Client: My target is a bacterial toxin of the BrnT family.

Target sequence: MSFEQAAEAFFDPFLKIIDASQRDETRDAMIGRDDIGRLLFVVHLLFEDDGIRLISARRATREERRFYENE

Starting nanobody: QVQLQESGGGVVGPGGSLRLACAFSGRTSGITGVAWFRQTPGEERDFVAAISRRTGSASYGDFVEGRFTITRDNAKNTVNLQMNFLKPEDTADYYCAALDLLSPDYLRLYWGQGTQVTVSS

Predicted complex (target, then binder):
Amino acid sequence: MSFEQAAEAFFDPFLKIIDASQRDETRDAMIGRDDIGRLLFVVHLLFEDDGIRLISARRATREERRFYENE
Amino acid sequence: QVQLQESGGGVVGPGGSLRLACAFSGRTSGITGVAWFRQTPGEERDFVAAISRRTGSASYGDFVEGRFTITRDNAKNTVNLQMNFLKPEDTADYYCAALDLLSPDYLRLYWGQGTQVTVSS
Repeated sequence: MSFEQAAEAFFDPFLKIIDASQRDETRDAMIGRDDIGRLLFVVHLLFEDDGIRLISARRATREERRFYENE
Repeated sequence: QVQLQESGGGVVGPGGSLRLACAFSGRTSGITGVAWFRQTPGEERDFVAAISRRTGSASYGDFVEGRFTITRDNAKNTVNLQMNFLKPEDTADYYCAALDLLSPDYLRLYWGQGTQVTVSS
């Protein structure tokens, strides 16, 4: 999916942020719904100036959906 | 750079209607989504509504309960929030925000300065 579509999931008021760091890279993951209701898992870096660099975006897994729905 | 300007706020009685507008100008080609938030003093901003500039799909905060409608006019670079059946608890500063995709993998959030909505008996 495109990062243009994934970007809109950051307006989901119920989004969840989790630590997605691997090795020596500090990253966050966002689980949120896009503009057509798909639940996405978006790995990104968040900057102080409200900037966000997108690294990857995919549909959330069943386990990630359960996390989103129960937290 | 993107500039946002809200308008349409004011004072209205309970059950009344207001139409807010968010006009964006400058380099607007990367804007993917526009949202409205609201804030009362001392509280966090609450999500009101969002709309995709690409598809026009809209979403709403739970408290909206079908009373508000967000719409877009891409040709005029505006997004509007029609607010009906207003209640005193809708009193707040209303802010528009835009997600701007500055490059293929980098986005930034921009905020307007806000417009006050007051619902009083």

Where does the binder sit?

Consultant: The site spans the target's helical stretch from Phe3 to Phe11, a loop around Asp35, and the strand region from Phe47 to Leu54. Numbering is sequential along each chain, without an antibody scheme. All structures and binding outcomes here are computed, not measured.

Client: What about mutating the binder's alanine 97 to serine, leucine 101 to threonine and arginine 108 to serine?

Consultant: In CDR3, Ala97 grazes target Phe11, Leu101 rests on target Glu4, and Arg108 forms a salt bridge with target Asp49. The variant is predicted to bind far worse than the start. No reliable pose emerges, so the cause is unclear.

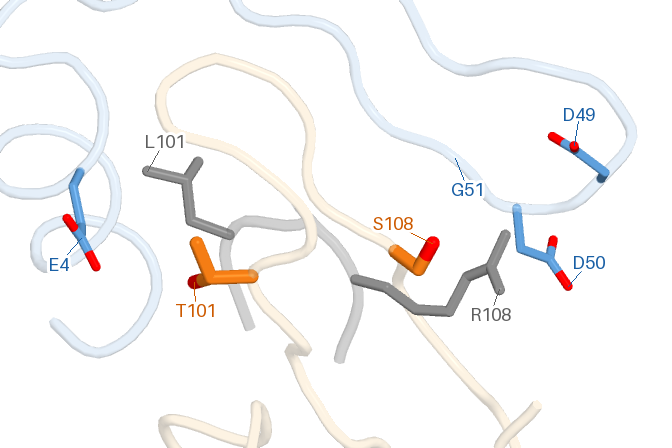
Arginine 108 to serine and leucine 101 to threonine near target Asp49 and Glu4, with old side chains gray, new ones orange and target residues blue. Dashes in these pictures mark polar contacts in a single prediction; only those that persist from model to model count as bonds in the text.

Client: And threonine 32 to tyrosine, arginine 54 to asparagine and leucine 107 to histidine?

Consultant: Thr32 in CDR1 touches target Glu4, Arg54 in CDR2 pairs with target Asp35, and Leu107 in CDR3 lies against target Ala7, Ile52 and Leu54. This comes out far behind in the prediction, without a dependable pose. Polar histidine may suit that hydrophobic patch poorly, but its effect isn't isolated.

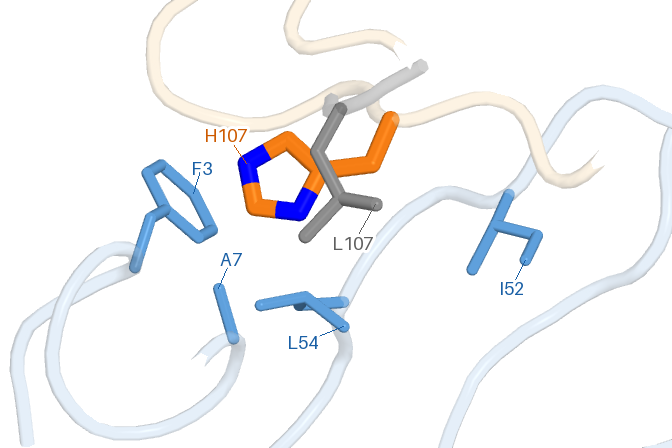
Leucine 107 to histidine, beside target Ala7, Ile52 and Leu54.

Client: What does threonine 32 to isoleucine do alone?

Consultant: Replacing that neighbor of target Glu4 leaves predicted affinity about level. Isoleucine reaches target Ala7 and Phe11, but binder Ser52 and Thr55 lose hydrogen bonds to target Asp35, perhaps cancelling the gain. The start remains the running best.

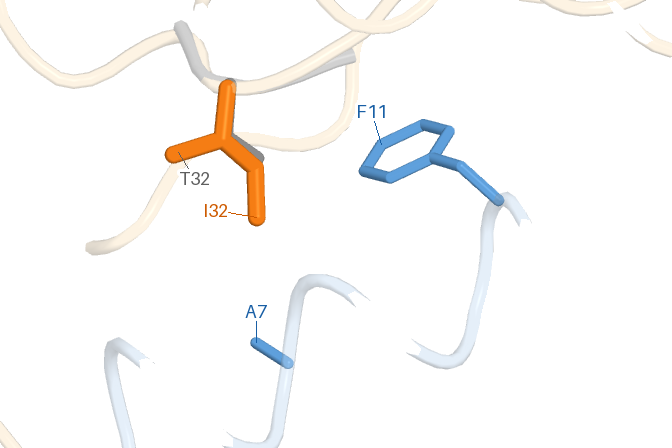
Threonine 32 to isoleucine near target Ala7 and Phe11, with the old binder overlaid on the new pose.

Client: How about serine 52 to arginine, with leucines 107 and 109 to phenylalanine?

Consultant: Ser52 hydrogen-bonds to target Glu8 and Asp35, Leu107 occupies the hydrophobic patch, and Leu109 touches target Phe11. Predicted affinity increases, making this the running best. Arg52 lies along target Glu8, Phe11 and Asp35. Phe107 reaches target Phe3 and Glu4, Phe109 adds target Ile52, and both keep their backbone hydrogen bonds. Larger side chains probably fill the interface better, though no single mutation can take the credit.

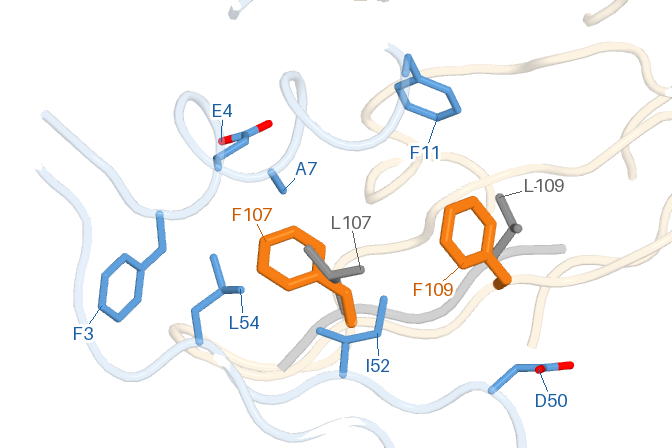
Leucines 107 and 109 to phenylalanine, against target Phe3, Ala7, Phe11 and Ile52.

Client: From there, arginine 52 to lysine, arginine 54 to threonine and serine 57 to glycine?

Consultant: All three border target Asp35: Arg52 leans on it, Arg54 forms a salt bridge, and Ser57 skims it. The variant is far inferior by the score. Lys52 misses target Phe11, and the other two make no lasting contact, suggesting a loosened CDR2 grip.

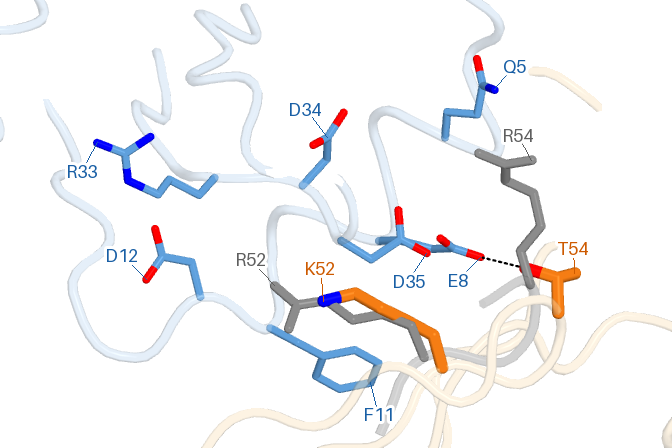
Arginine 52 to lysine and arginine 54 to threonine, near target Glu8, Phe11 and Asp35.

Client: And threonine 32 to aspartate?

Consultant: In the running best, Thr32 only brushes target Glu4 and Phe11. Predicted affinity decreases sharply. Aspartate sits close to target Glu8, so repulsion between negative charges is the likely cause.

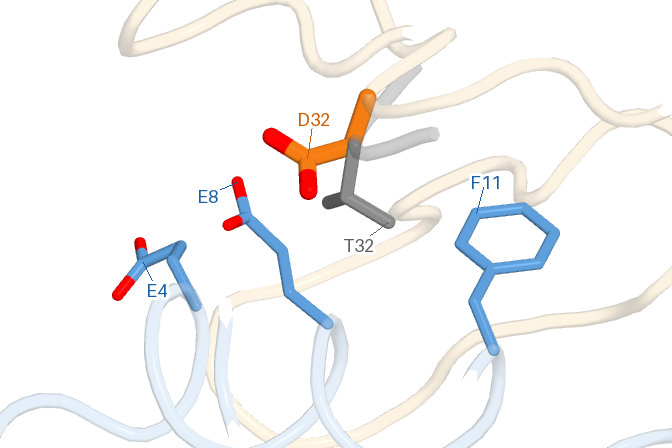
Threonine 32 to aspartate, beside target Glu4, Glu8 and Phe11.

Client: What about serine 59 to glycine, aspartate 105 to glycine and phenylalanine 107 to tyrosine?

Consultant: Ser59 hydrogen-bonds to target Phe11's backbone, Asp105 touches target Phe3 and Arg53, and Phe107 covers the hydrophobic patch. This is predicted to bind worse. Gly59 loses its bond, and Gly105 keeps only its backbone bond to target Leu54. Tyr107 hydrogen-bonds to target Phe3's backbone, apparently without making up for the losses.

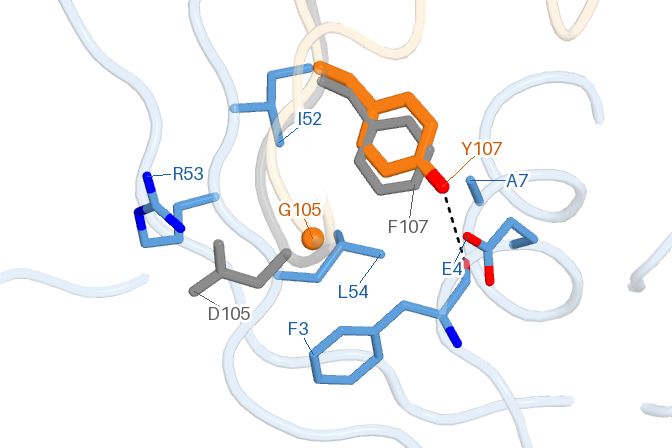
Phenylalanine 107 to tyrosine and aspartate 105 to glycine, near target Phe3, Arg53 and Leu54.

Client: Threonine 32 to aspartate, proline 104 to methionine and tyrosine 106 to arginine?

Consultant: Thr32 and Pro104 lightly touch the target helix, while Tyr106 nestles against target Phe47, Gly51, Ile52 and Arg53. The prediction puts this far behind, with no trustworthy pose. Aspartate is already costly alone, and arginine near target Arg53 may add repulsion.

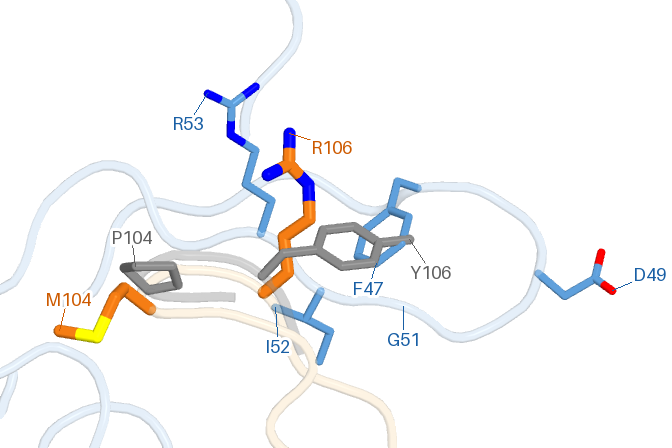
Tyrosine 106 to arginine and proline 104 to methionine, with target Phe47, Ile52 and Arg53.

Client: Threonine 32 to serine, glycine 33 to serine and arginine 108 to tyrosine?

Consultant: Thr32 and Gly33 graze target Phe11, and Arg108 pairs with target Asp49. By the score, this is far inferior. The pose shifts, with Ser33 hydrogen-bonding to target Glu8 and Tyr108 to target Asp49. Losing Arg108's charge or crowding position 33 could be responsible.

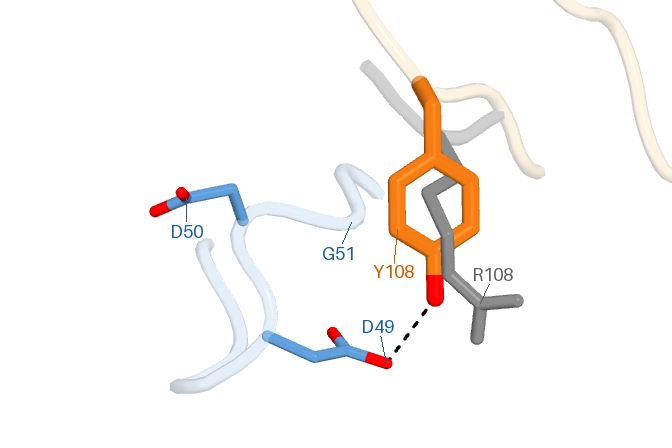
Arginine 108 to tyrosine, beside target Asp49, Asp50 and Gly51.

Client: What does arginine 54 to tyrosine do?

Consultant: Arg54 touches target Gln5 and pairs with target Asp35. Predicted affinity decreases. Tyrosine scarcely reaches target Gln5 and Glu8, and this acidic neighborhood probably prefers a positive charge.

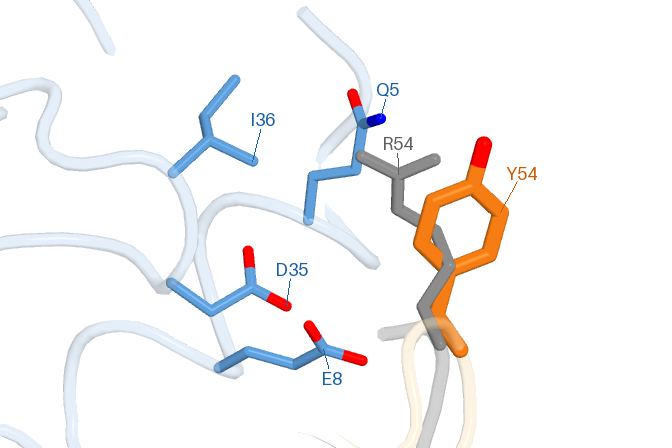
Arginine 54 to tyrosine, near target Gln5, Glu8 and Asp35.

Client: And arginine 52 to lysine by itself?

Consultant: Arg52 lies along target Glu8, Phe11 and Asp35. Lysine comes out behind in the prediction. It touches the same residues while contacts elsewhere rearrange, so the explanation is uncertain. Arginine's broad, flat tip may fit better.

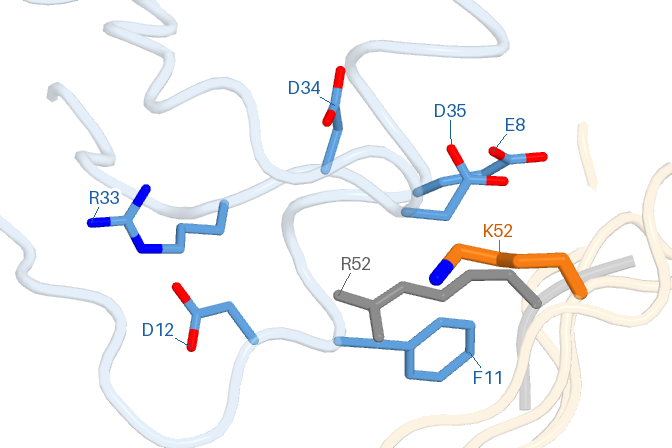
Arginine 52 to lysine, among target Glu8, Phe11 and Asp35.

Client: Valine 34 to methionine?

Consultant: Val34, in CDR1, has only marginal contact with target Phe11. The variant is predicted to bind worse. Methionine's contact is just as marginal, so the interface doesn't explain this.

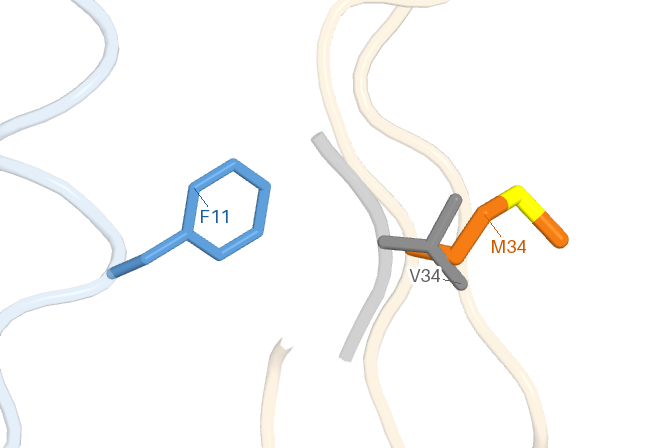
Valine 34 to methionine, near target Phe11.

Client: What about the binder's arginine 53 to aspartate?

Consultant: That CDR2 residue has no stable partner on the target. The prediction is essentially unchanged, and the mutation isn't kept. Aspartate finds no partner either, which may be why the charge reversal is tolerated.

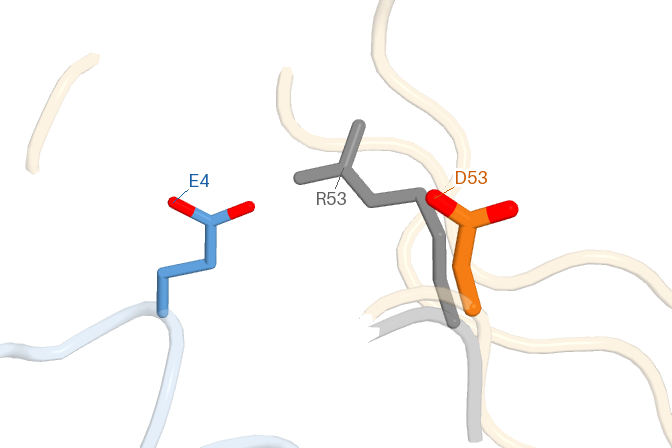
Binder arginine 53 to aspartate, shown with target Glu4.

Client: And threonine 32 to isoleucine on the current running best?

Consultant: Thr32 still just brushes target Glu4 and Phe11. This variant is superior by the score and becomes the running best. Isoleucine settles against target Glu4 and Ala7, and binder Ser57 gains a hydrogen bond to target Asp35, although binder Arg54 loses its salt bridge there. Added nonpolar packing probably helps, and the earlier tie suggests that the benefit depends on the surrounding residues.

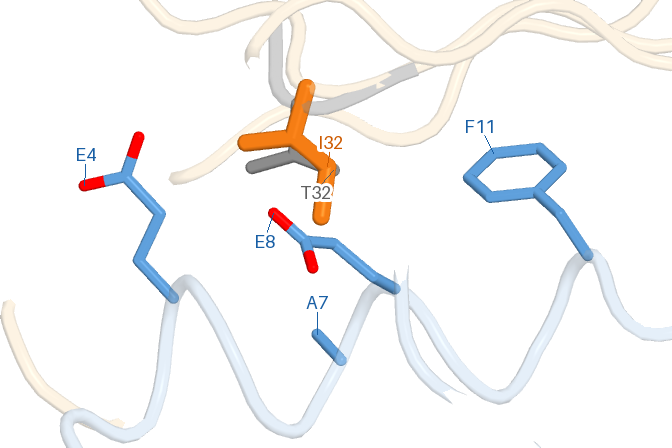
Threonine 32 to isoleucine, beside target Glu4, Ala7 and Glu8.

Client: Then isoleucine 32 to glutamine, arginine 52 to lysine and tyrosine 106 to leucine?

Consultant: Ile32 holds those helix contacts, Arg52 now hydrogen-bonds to the backbones of target Glu8 and Arg33, and Tyr106 spans the target's strand region. Predicted affinity decreases steeply. Gln32 retains only target Glu4, and Leu106 only target Arg53. Lys52 trades the backbone bonds for a salt bridge with target Asp35. Together, the losses probably outweigh that gain.

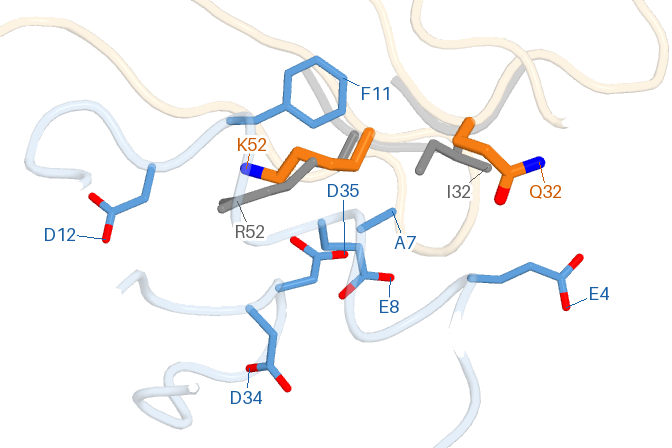
Arginine 52 to lysine and isoleucine 32 to glutamine, near target Glu4, Glu8 and Asp35.

Client: What about threonine 55 to isoleucine?

Consultant: Thr55, in CDR2, hydrogen-bonds to target Asp35 through both side chain and backbone. The variant comes out ahead in the prediction and is carried forward. Isoleucine keeps the backbone bond and reaches target Ile36, so hydrophobic contact seems worth more here than the hydroxyl's bond.

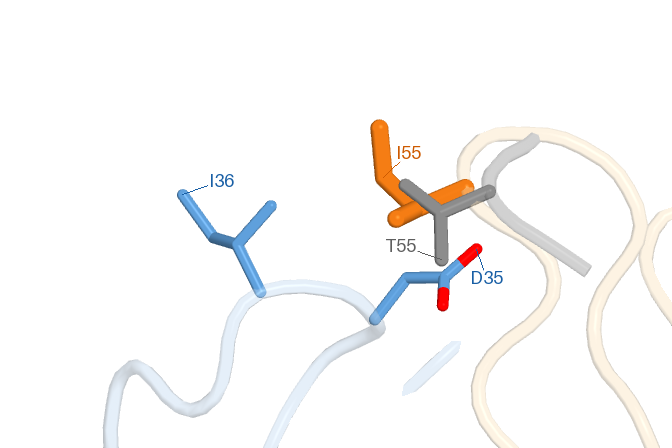
Threonine 55 to isoleucine, against target Asp35 and Ile36.

Client: Which design is best overall?

Consultant: That one, carrying Ile32, Arg52, Ile55, Phe107 and Phe109. It is predicted to bind far better than the start, with a confidently modeled interface.

Final sequence: QVQLQESGGGVVGPGGSLRLACAFSGRTSGIIGVAWFRQTPGEERDFVAAIRRRIGSASYGDFVEGRFTITRDNAKNTVNLQMNFLKPEDTADYYCAALDLLSPDYFRFYWGQGTQVTVSS

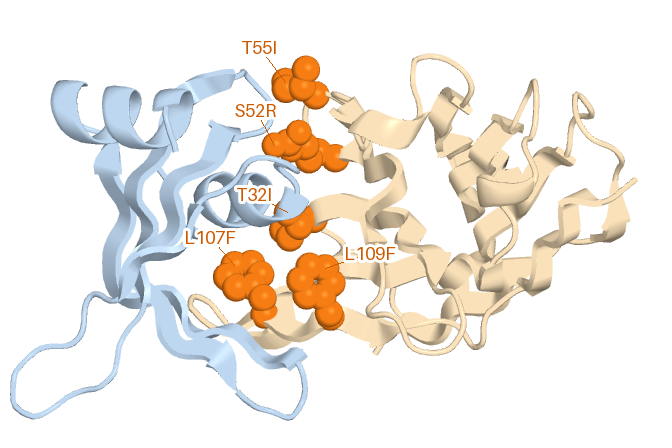
The final complex, with the target pale blue, the binder pale orange and mutated side chains as orange spheres.

Client: So what does this target want from a binder?

Consultant: The predictions favor a CDR3 whose backbone at 105, 107 and 109 pairs with target Leu54, Ile52 and Asp50. Aromatic side chains at binder positions 106, 107 and 109 cover the adjacent hydrophobic surface, while Arg108 meets target Asp49, though the evidence for these comes from combined mutations.

Single mutations support isoleucine at binder position 32, against the helix once Arg52, Phe107 and Phe109 are present, and at 55, beside target Ile36. They also favor arginines at 52 and 54, near target Glu8 and Asp35.

In the binder, the predictions argue against aspartate at 32, methionine at 34, lysine at 52 and tyrosine at 54, and more tentatively against stripping away CDR3's side-chain contacts. An extra hydrogen bond or salt bridge is no guarantee of better predicted binding when packing is lost elsewhere.